# Tuning a nanobody against a bacterial 8-oxo-dGTP diphosphatase

Target, from Rhodothalassium salexigens: MTARVATAIQQSLSEPDPQPVVLSLVERMAANGPQILLVQRRDRSEGLAWVFPGGKVEPGETLADASAREVREEAGVTCRPLVQIKVRTHPRTGRRVTYWRCDWQTGDPHPAEPDKMTAARWMTPDEALDCLGPDVDPDVRRHLERLGTAG

Starting nanobody: QVQLVETGGGLVQAGGSLRLSCVASGGNLDNYIMGWFRQAPGKERDFVAGIDWDDGRTYYQDSVKGRFTISRDNAKNTVYLQMNSLKPEDTAVYYCKAEDLRSVSPTGEASVWGRGTLVTVSS

The nanobody's CDR3 lay in a pocket lined by target L23, R41, F52 and G54, and extended toward target D135 and D137. CDR2 faced target K56 and R95, while framework F37 and F47 rested against target R92.

All structures and effects here come from a prediction model, so real binding may differ. Numbering runs sequentially along each chain. Mutations are always in the nanobody, and each candidate was built on and compared with the working design, the best one up to that point.

## 1. N28→H, R57→I, E99→W

N28 in CDR1 grazed target D43. R57 in CDR2 hydrogen-bonded to the backbone of target P16 and lay against P18. E99 in CDR3 hydrogen-bonded to target H90 and formed a salt bridge with R92.

Predicted binding was sharply reduced, and no reliable pose emerged. Replacing the acid beside target R92 with a bulky ring is a plausible cause, though the three mutations could not be separated.

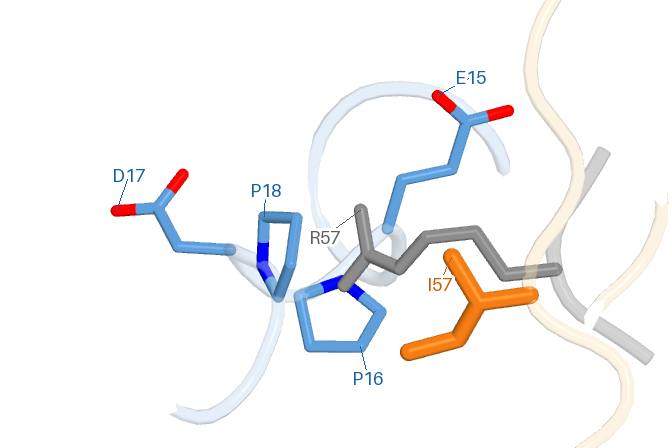
R57→I near target P16, D17 and P18, with the old side chain gray, the new one orange and target residues blue. In every panel, a dashed line is a polar contact in that particular model; a bond that most other predictions lack is treated as absent in the text.

## 2. D54→E, D55→Y

In CDR2, D54 formed a salt bridge with target K56, and D55 sat at the fringe of target K56 and R95.

The candidate ranked far worse and could not be placed with confidence. This basic patch may favor short acids: glutamate keeps the charge but moves it, and tyrosine removes it.

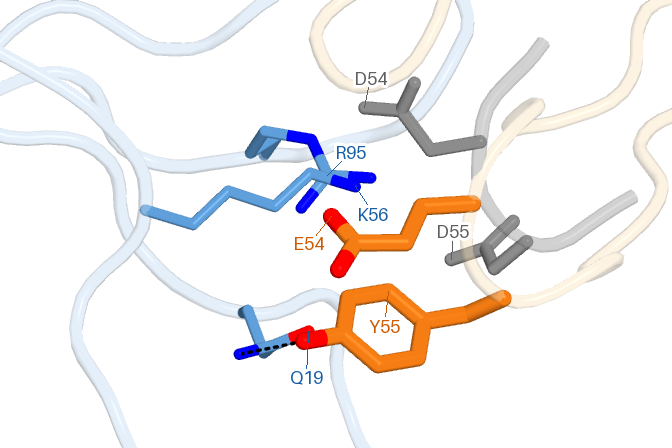
D54→E and D55→Y beside target Q19, K56 and R95.

## 3. G26→S, Y59→D, S105→A

G26 in CDR1 brushed target D43, Y59 in CDR2 rested on target T93, and S105 in CDR3 hydrogen-bonded to the backbone of target D135.

Predicted affinity fell steeply, leaving no trustworthy pose. Losing the aromatic ring, the serine hydroxyl or both could be responsible.

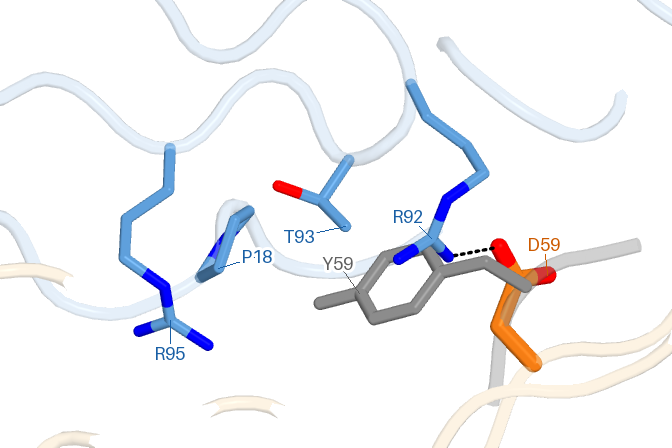
Y59→D near target R92, T93 and R95.

## 4. S105→Y, P106→A

S105 had its hydrogen bond to target D135, and P106 sat against target D137.

This pair scored below the working design. Y105 only skimmed those residues, A106 made no lasting contact, and nanobody D100 lost its salt bridge to target R44. A small residue followed by a rigid proline probably fitted this turn better.

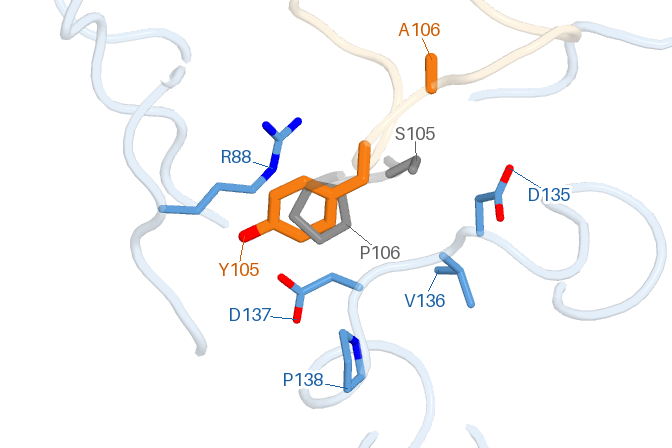
S105→Y and P106→A beside target D135, V136 and D137.

## 5. N31→D, R102→Q

N31 in CDR1 lightly touched target G55 and K56. R102 reached into the pocket at target L23 and G54, pairing with D43 but lying close to the positive R41.

Predicted binding improved, and this became the working design. D31 formed salt bridges with target R41 and K116. Q102 hydrogen-bonded to target R41, E74 and the backbone of F52 and G54. Both changes plausibly suit R41, one supplying an opposite charge and the other replacing a like charge with an amide that can donate and accept hydrogen bonds.

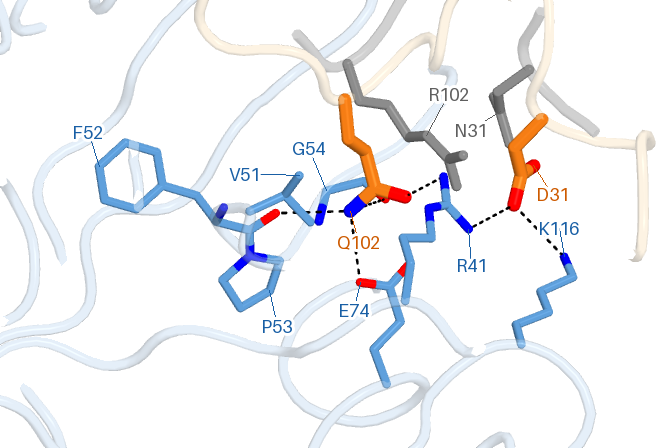
N31→D and R102→Q among target R41, F52, G54, E74 and K116.

## 6. D31→L, V112→F

D31 bridged target R41 and K116, while V112 in CDR3 had no consistent contact.

The mutations were predicted to impair binding. The pose shifted, L31 settled against target V21 and G55, and F112 stayed off the target. Hydrophobic packing apparently could not replace the salt bridges.

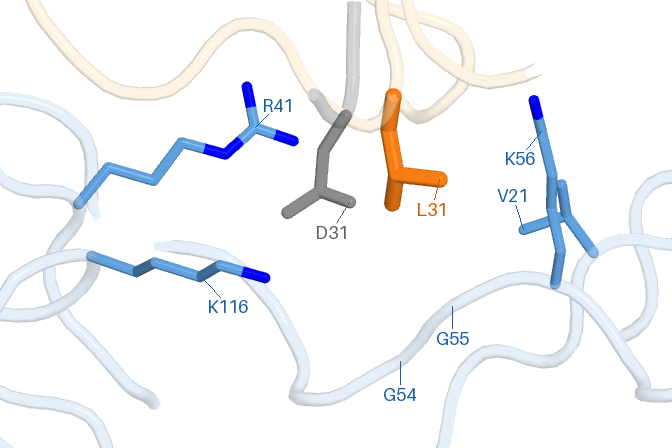
D31→L near target V21, R41, G55 and K116.

## 7. R57→Q, Y59→E, E99→N

R57 hydrogen-bonded to the backbone of target P16 and D17, Y59 covered target T93, and E99 engaged target H90 and R92.

The candidate scored far below the working design, with no dependable pose. As in earlier large losses, Y59 and E99 were suspects, but neither was tested alone.

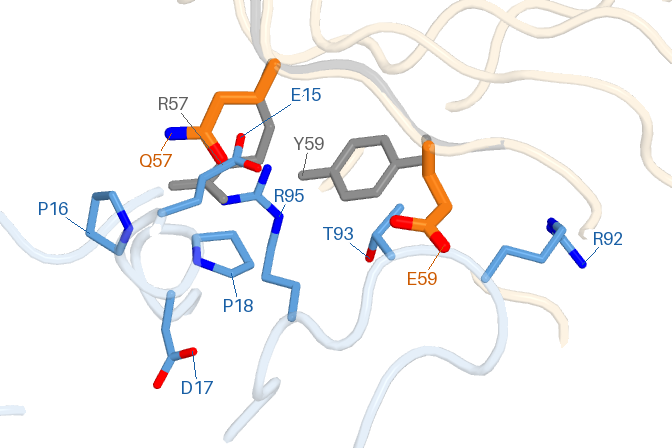
R57→Q and Y59→E overlaid on the working design's pose, near target P16, P18, R92 and T93.

## 8. A110→I, S111→N

Late in CDR3, A110 leaned on target L48 and S111 just reached it.

Predicted affinity fell. I110 left L48 and only grazed target R44 and D135, while N111 found no stable partner. Larger side chains seemed to fit this stretch poorly.

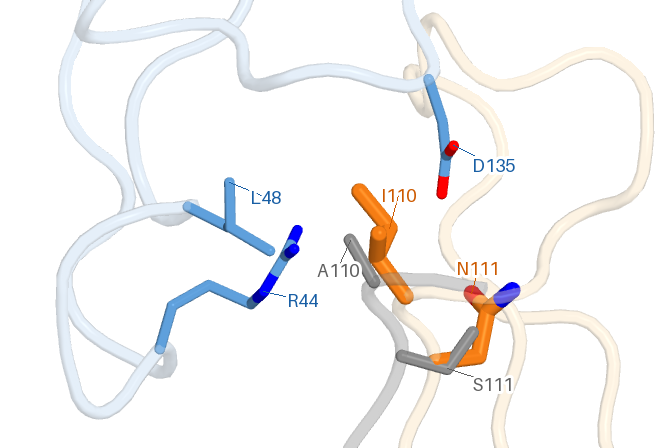
A110→I and S111→N near target R44, L48 and D135.

## 9. Q102→N, A110→L

Q102 held its hydrogen-bond network in the pocket, and A110 contacted target L48.

This candidate ranked worse. L110 still met L48, and N102 kept the backbone hydrogen bonds but lost those to target R41 and E74. Asparagine, one carbon shorter, probably could not span the pocket.

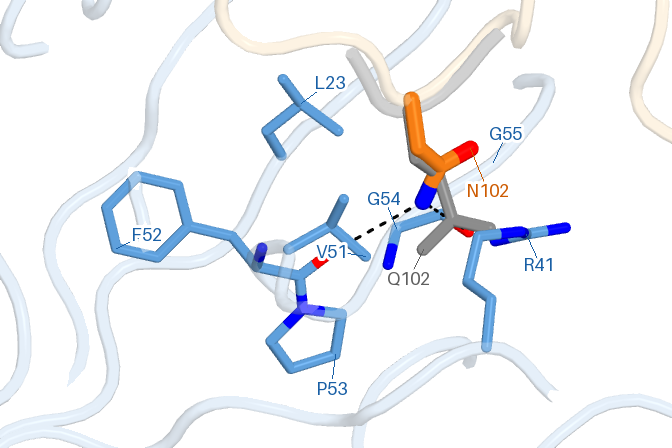
Q102→N among target L23, R41, F52 and G54.

## 10. Y59→V, S105→T

Y59 lay on target T93, and S105 on target D135.

Predicted binding was greatly reduced. T105 preserved its contact, but V59 hardly reached target R92 and T93, and nanobody D31 lost its salt bridge to target K116. The missing tyrosine ring looks the likelier cause.

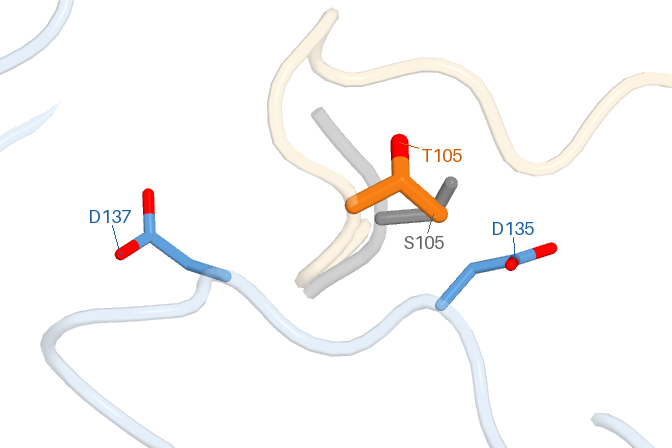
S105→T beside target D135 and D137.

## 11. Y32→F, R57→I

Y32 in CDR1 hydrogen-bonded to target D43, and R57 to the backbone of target P16 and D17.

Predicted binding was essentially unchanged, so the working design stayed. F32 lost contact and I57 rested on target P16. Those hydrogen bonds appeared dispensable, which suggests R57→I was not the main problem in candidate 1.

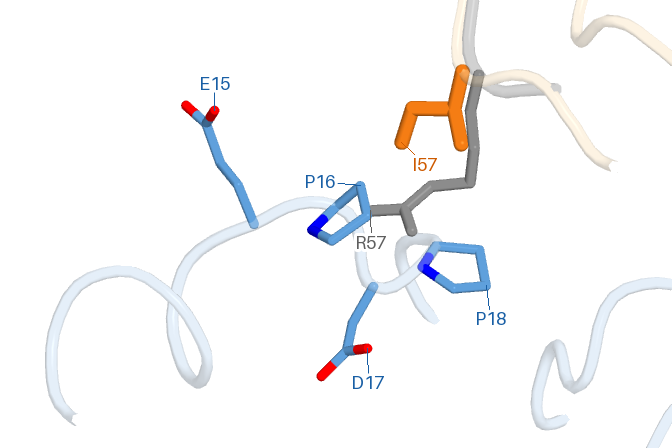
R57→I alongside target P16, D17 and P18.

## 12. R57→I, Q102→T, V104→P

R57 met the target's P16 loop, Q102 filled the pocket, and V104 nestled against target F52, L132 and V136.

The result scored below the working design. I57 made only slight contact, and P104 kept much of the valine's packing. T102 retained a hydrogen bond to target R41 but lost E74 and the backbone, again suggesting that position 102 needs glutamine's reach.

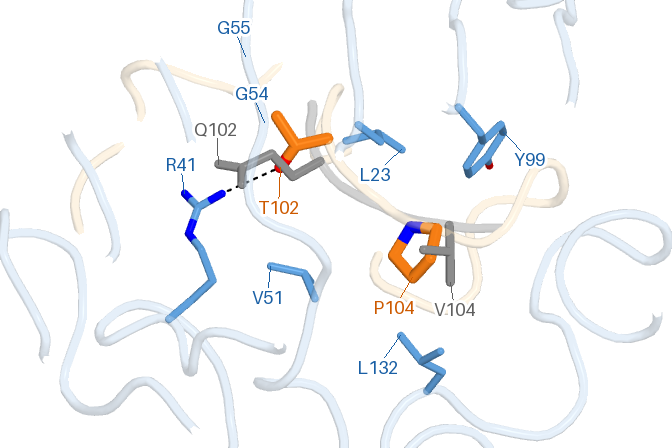
Q102→T and V104→P among target L23, R41, G54 and L132.

## 13. G26→Y, V104→T, A110→S

G26 had no persistent contact. V104 sat among the target's hydrophobic F52, L132 and V136, with a backbone hydrogen bond to D137, and A110 touched target L48.

Predicted affinity rose, and all three mutations entered the working design. Y26 lay against target R42 and D43. T104 kept F52 and the backbone bond, while S110 just brushed target D135. The tyrosine's added surface may have helped, since the other contacts offer no clear explanation.

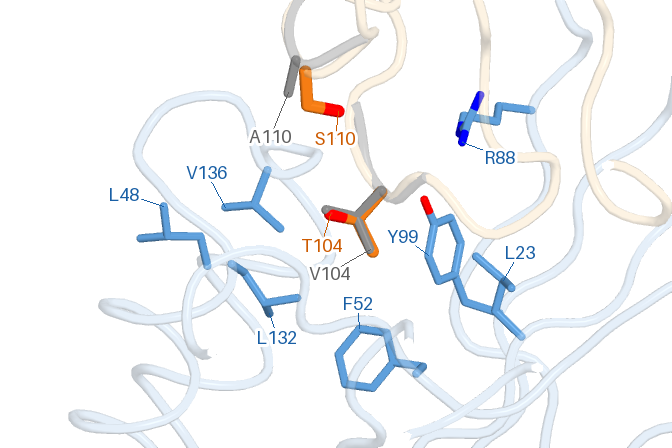
V104→T and A110→S near target L48, F52, L132 and V136.

## 14. D52→E, S105→K

D52 in CDR2 formed salt bridges with target K56 and R95, and S105 adjoined target D135.

The pair ranked worse. E52 kept the salt bridges, and K105 lay against target L48 and D135 without forming one. Nanobody Y26 slipped off target R42, but the contacts do not clearly explain the drop.

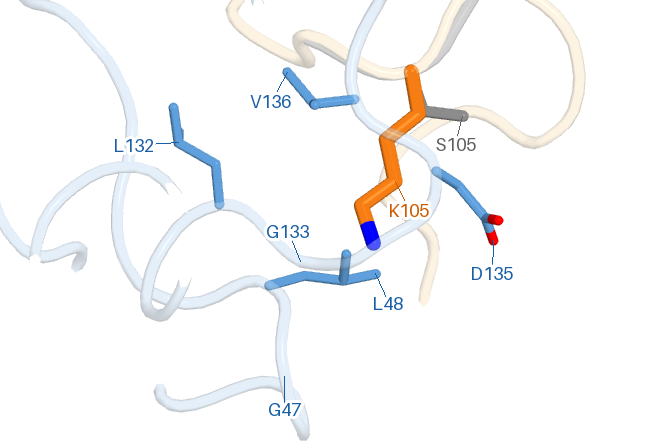
S105→K near target L48, L132 and D135.

## 15. R57→W, P106→I

R57 hydrogen-bonded to the backbone of target P16, and P106 rested on target D137.

Predicted binding was reduced. W57 covered target P16 to P18, and I106 contacted target D137 and P138 and made a backbone hydrogen bond to D135. Losing proline's rigidity may have outweighed these additions, consistent with candidate 4.

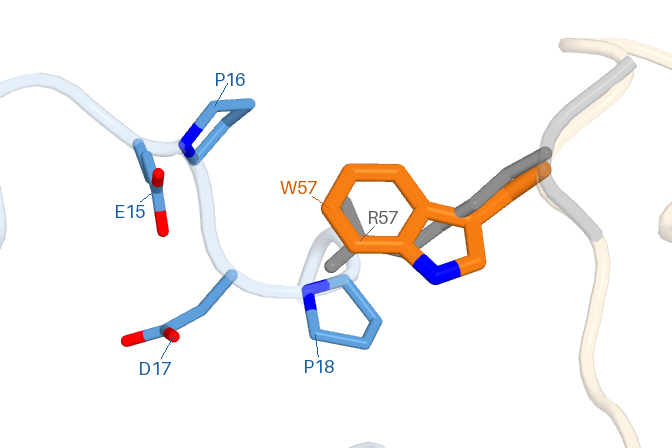
R57→W against target P16, D17 and P18.

## 16. N28→Q, Y59→A, E109→N

N28 now hydrogen-bonded to target D115 and touched K116. Y59 rested on target T93, and E109 in CDR3 sat against the like-charged target D135.

This candidate ranked far worse, and its pose was uncertain. Every candidate that replaced Y59 had fallen heavily, implicating the ring, although N28→Q may have contributed.

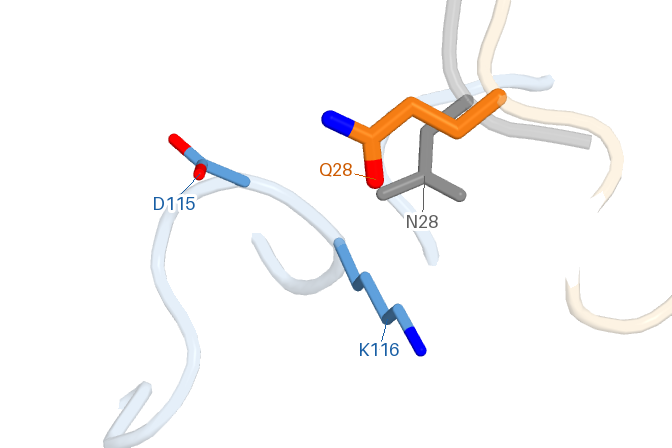
N28→Q beside target D115 and K116.

## 17. E109→L, S111→G

E109 pressed a negative charge against target D135, and S111 had no regular partner.

The change was predicted to improve binding and was carried forward. L109 and G111 only grazed target R92 and L48 respectively, while nanobody T104 gained contact with target V136. Relief of charge repulsion is a likely reason, and glycine may have let the loop settle.

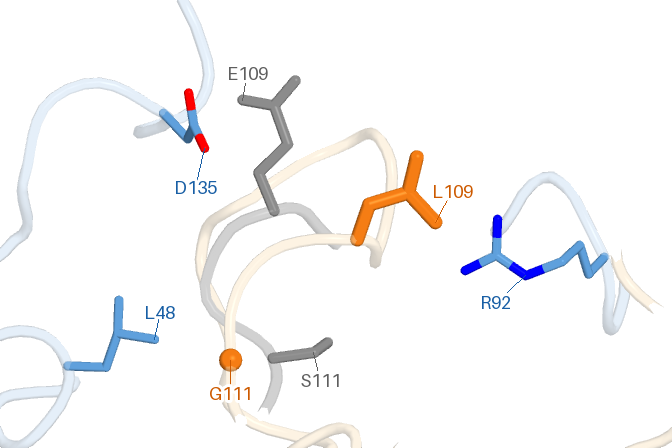
E109→L and S111→G near target L48, R92 and D135.

## 18. D100→W, G111→V

D100 in CDR3 formed a salt bridge with target R41, and G111 lay at the edge of target L48.

Predicted affinity dropped sharply. W100 lay against target R41 and V51 without the charge pairing, V111 lost contact, and nanobody N28 left target D115 and K116. The lost salt bridge, added bulk or both probably disturbed the fit.

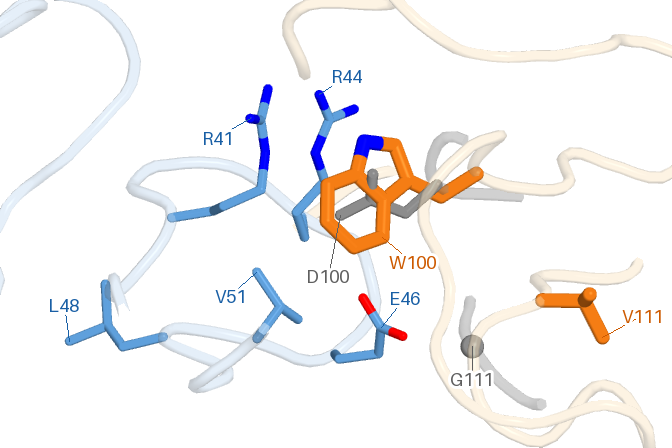
D100→W and G111→V near target R41, L48 and V51.

## The resulting design

Candidate 17 was the best overall, ranking far better than the start with a confidently predicted interface. It carried G26→Y, N31→D, R102→Q, V104→T, E109→L, A110→S and S111→G.

Final nanobody: QVQLVETGGGLVQAGGSLRLSCVASYGNLDDYIMGWFRQAPGKERDFVAGIDWDDGRTYYQDSVKGRFTISRDNAKNTVYLQMNSLKPEDTAVYYCKAEDLQSTSPTGLSGVWGRGTLVTVSS

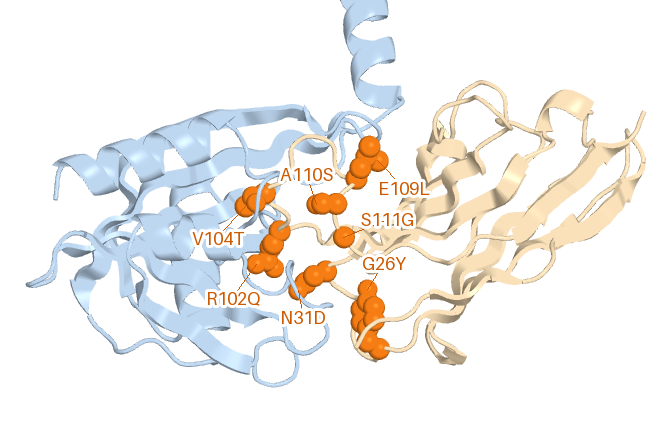
The final complex, with the target pale blue, the nanobody pale orange and side chains that differ from the start as orange spheres.

## What this target wants

The predictions favor acids facing the target's basic residues: nanobody D31 at target R41 and K116, D100 at R41, D52, D54 and D55 around K56 and R95, and E99 at H90 and R92. In the pocket they favor glutamine at nanobody position 102, neutral and long enough to link target R41, E74 and the backbone of F52.

For packing, they favor keeping nanobody Y59 on target T93, a compact residue at 104 against target F52, and the S105 and P106 turn. Tyrosine at 26 may add useful surface, while the hydrogen bonds from nanobody Y32 and R57 appeared optional.

They disfavor a positive charge beside target R41, an acid beside target D135, and larger side chains at nanobody positions 110 and 111. Because mutations always came in groups, each of these preferences remains an inference.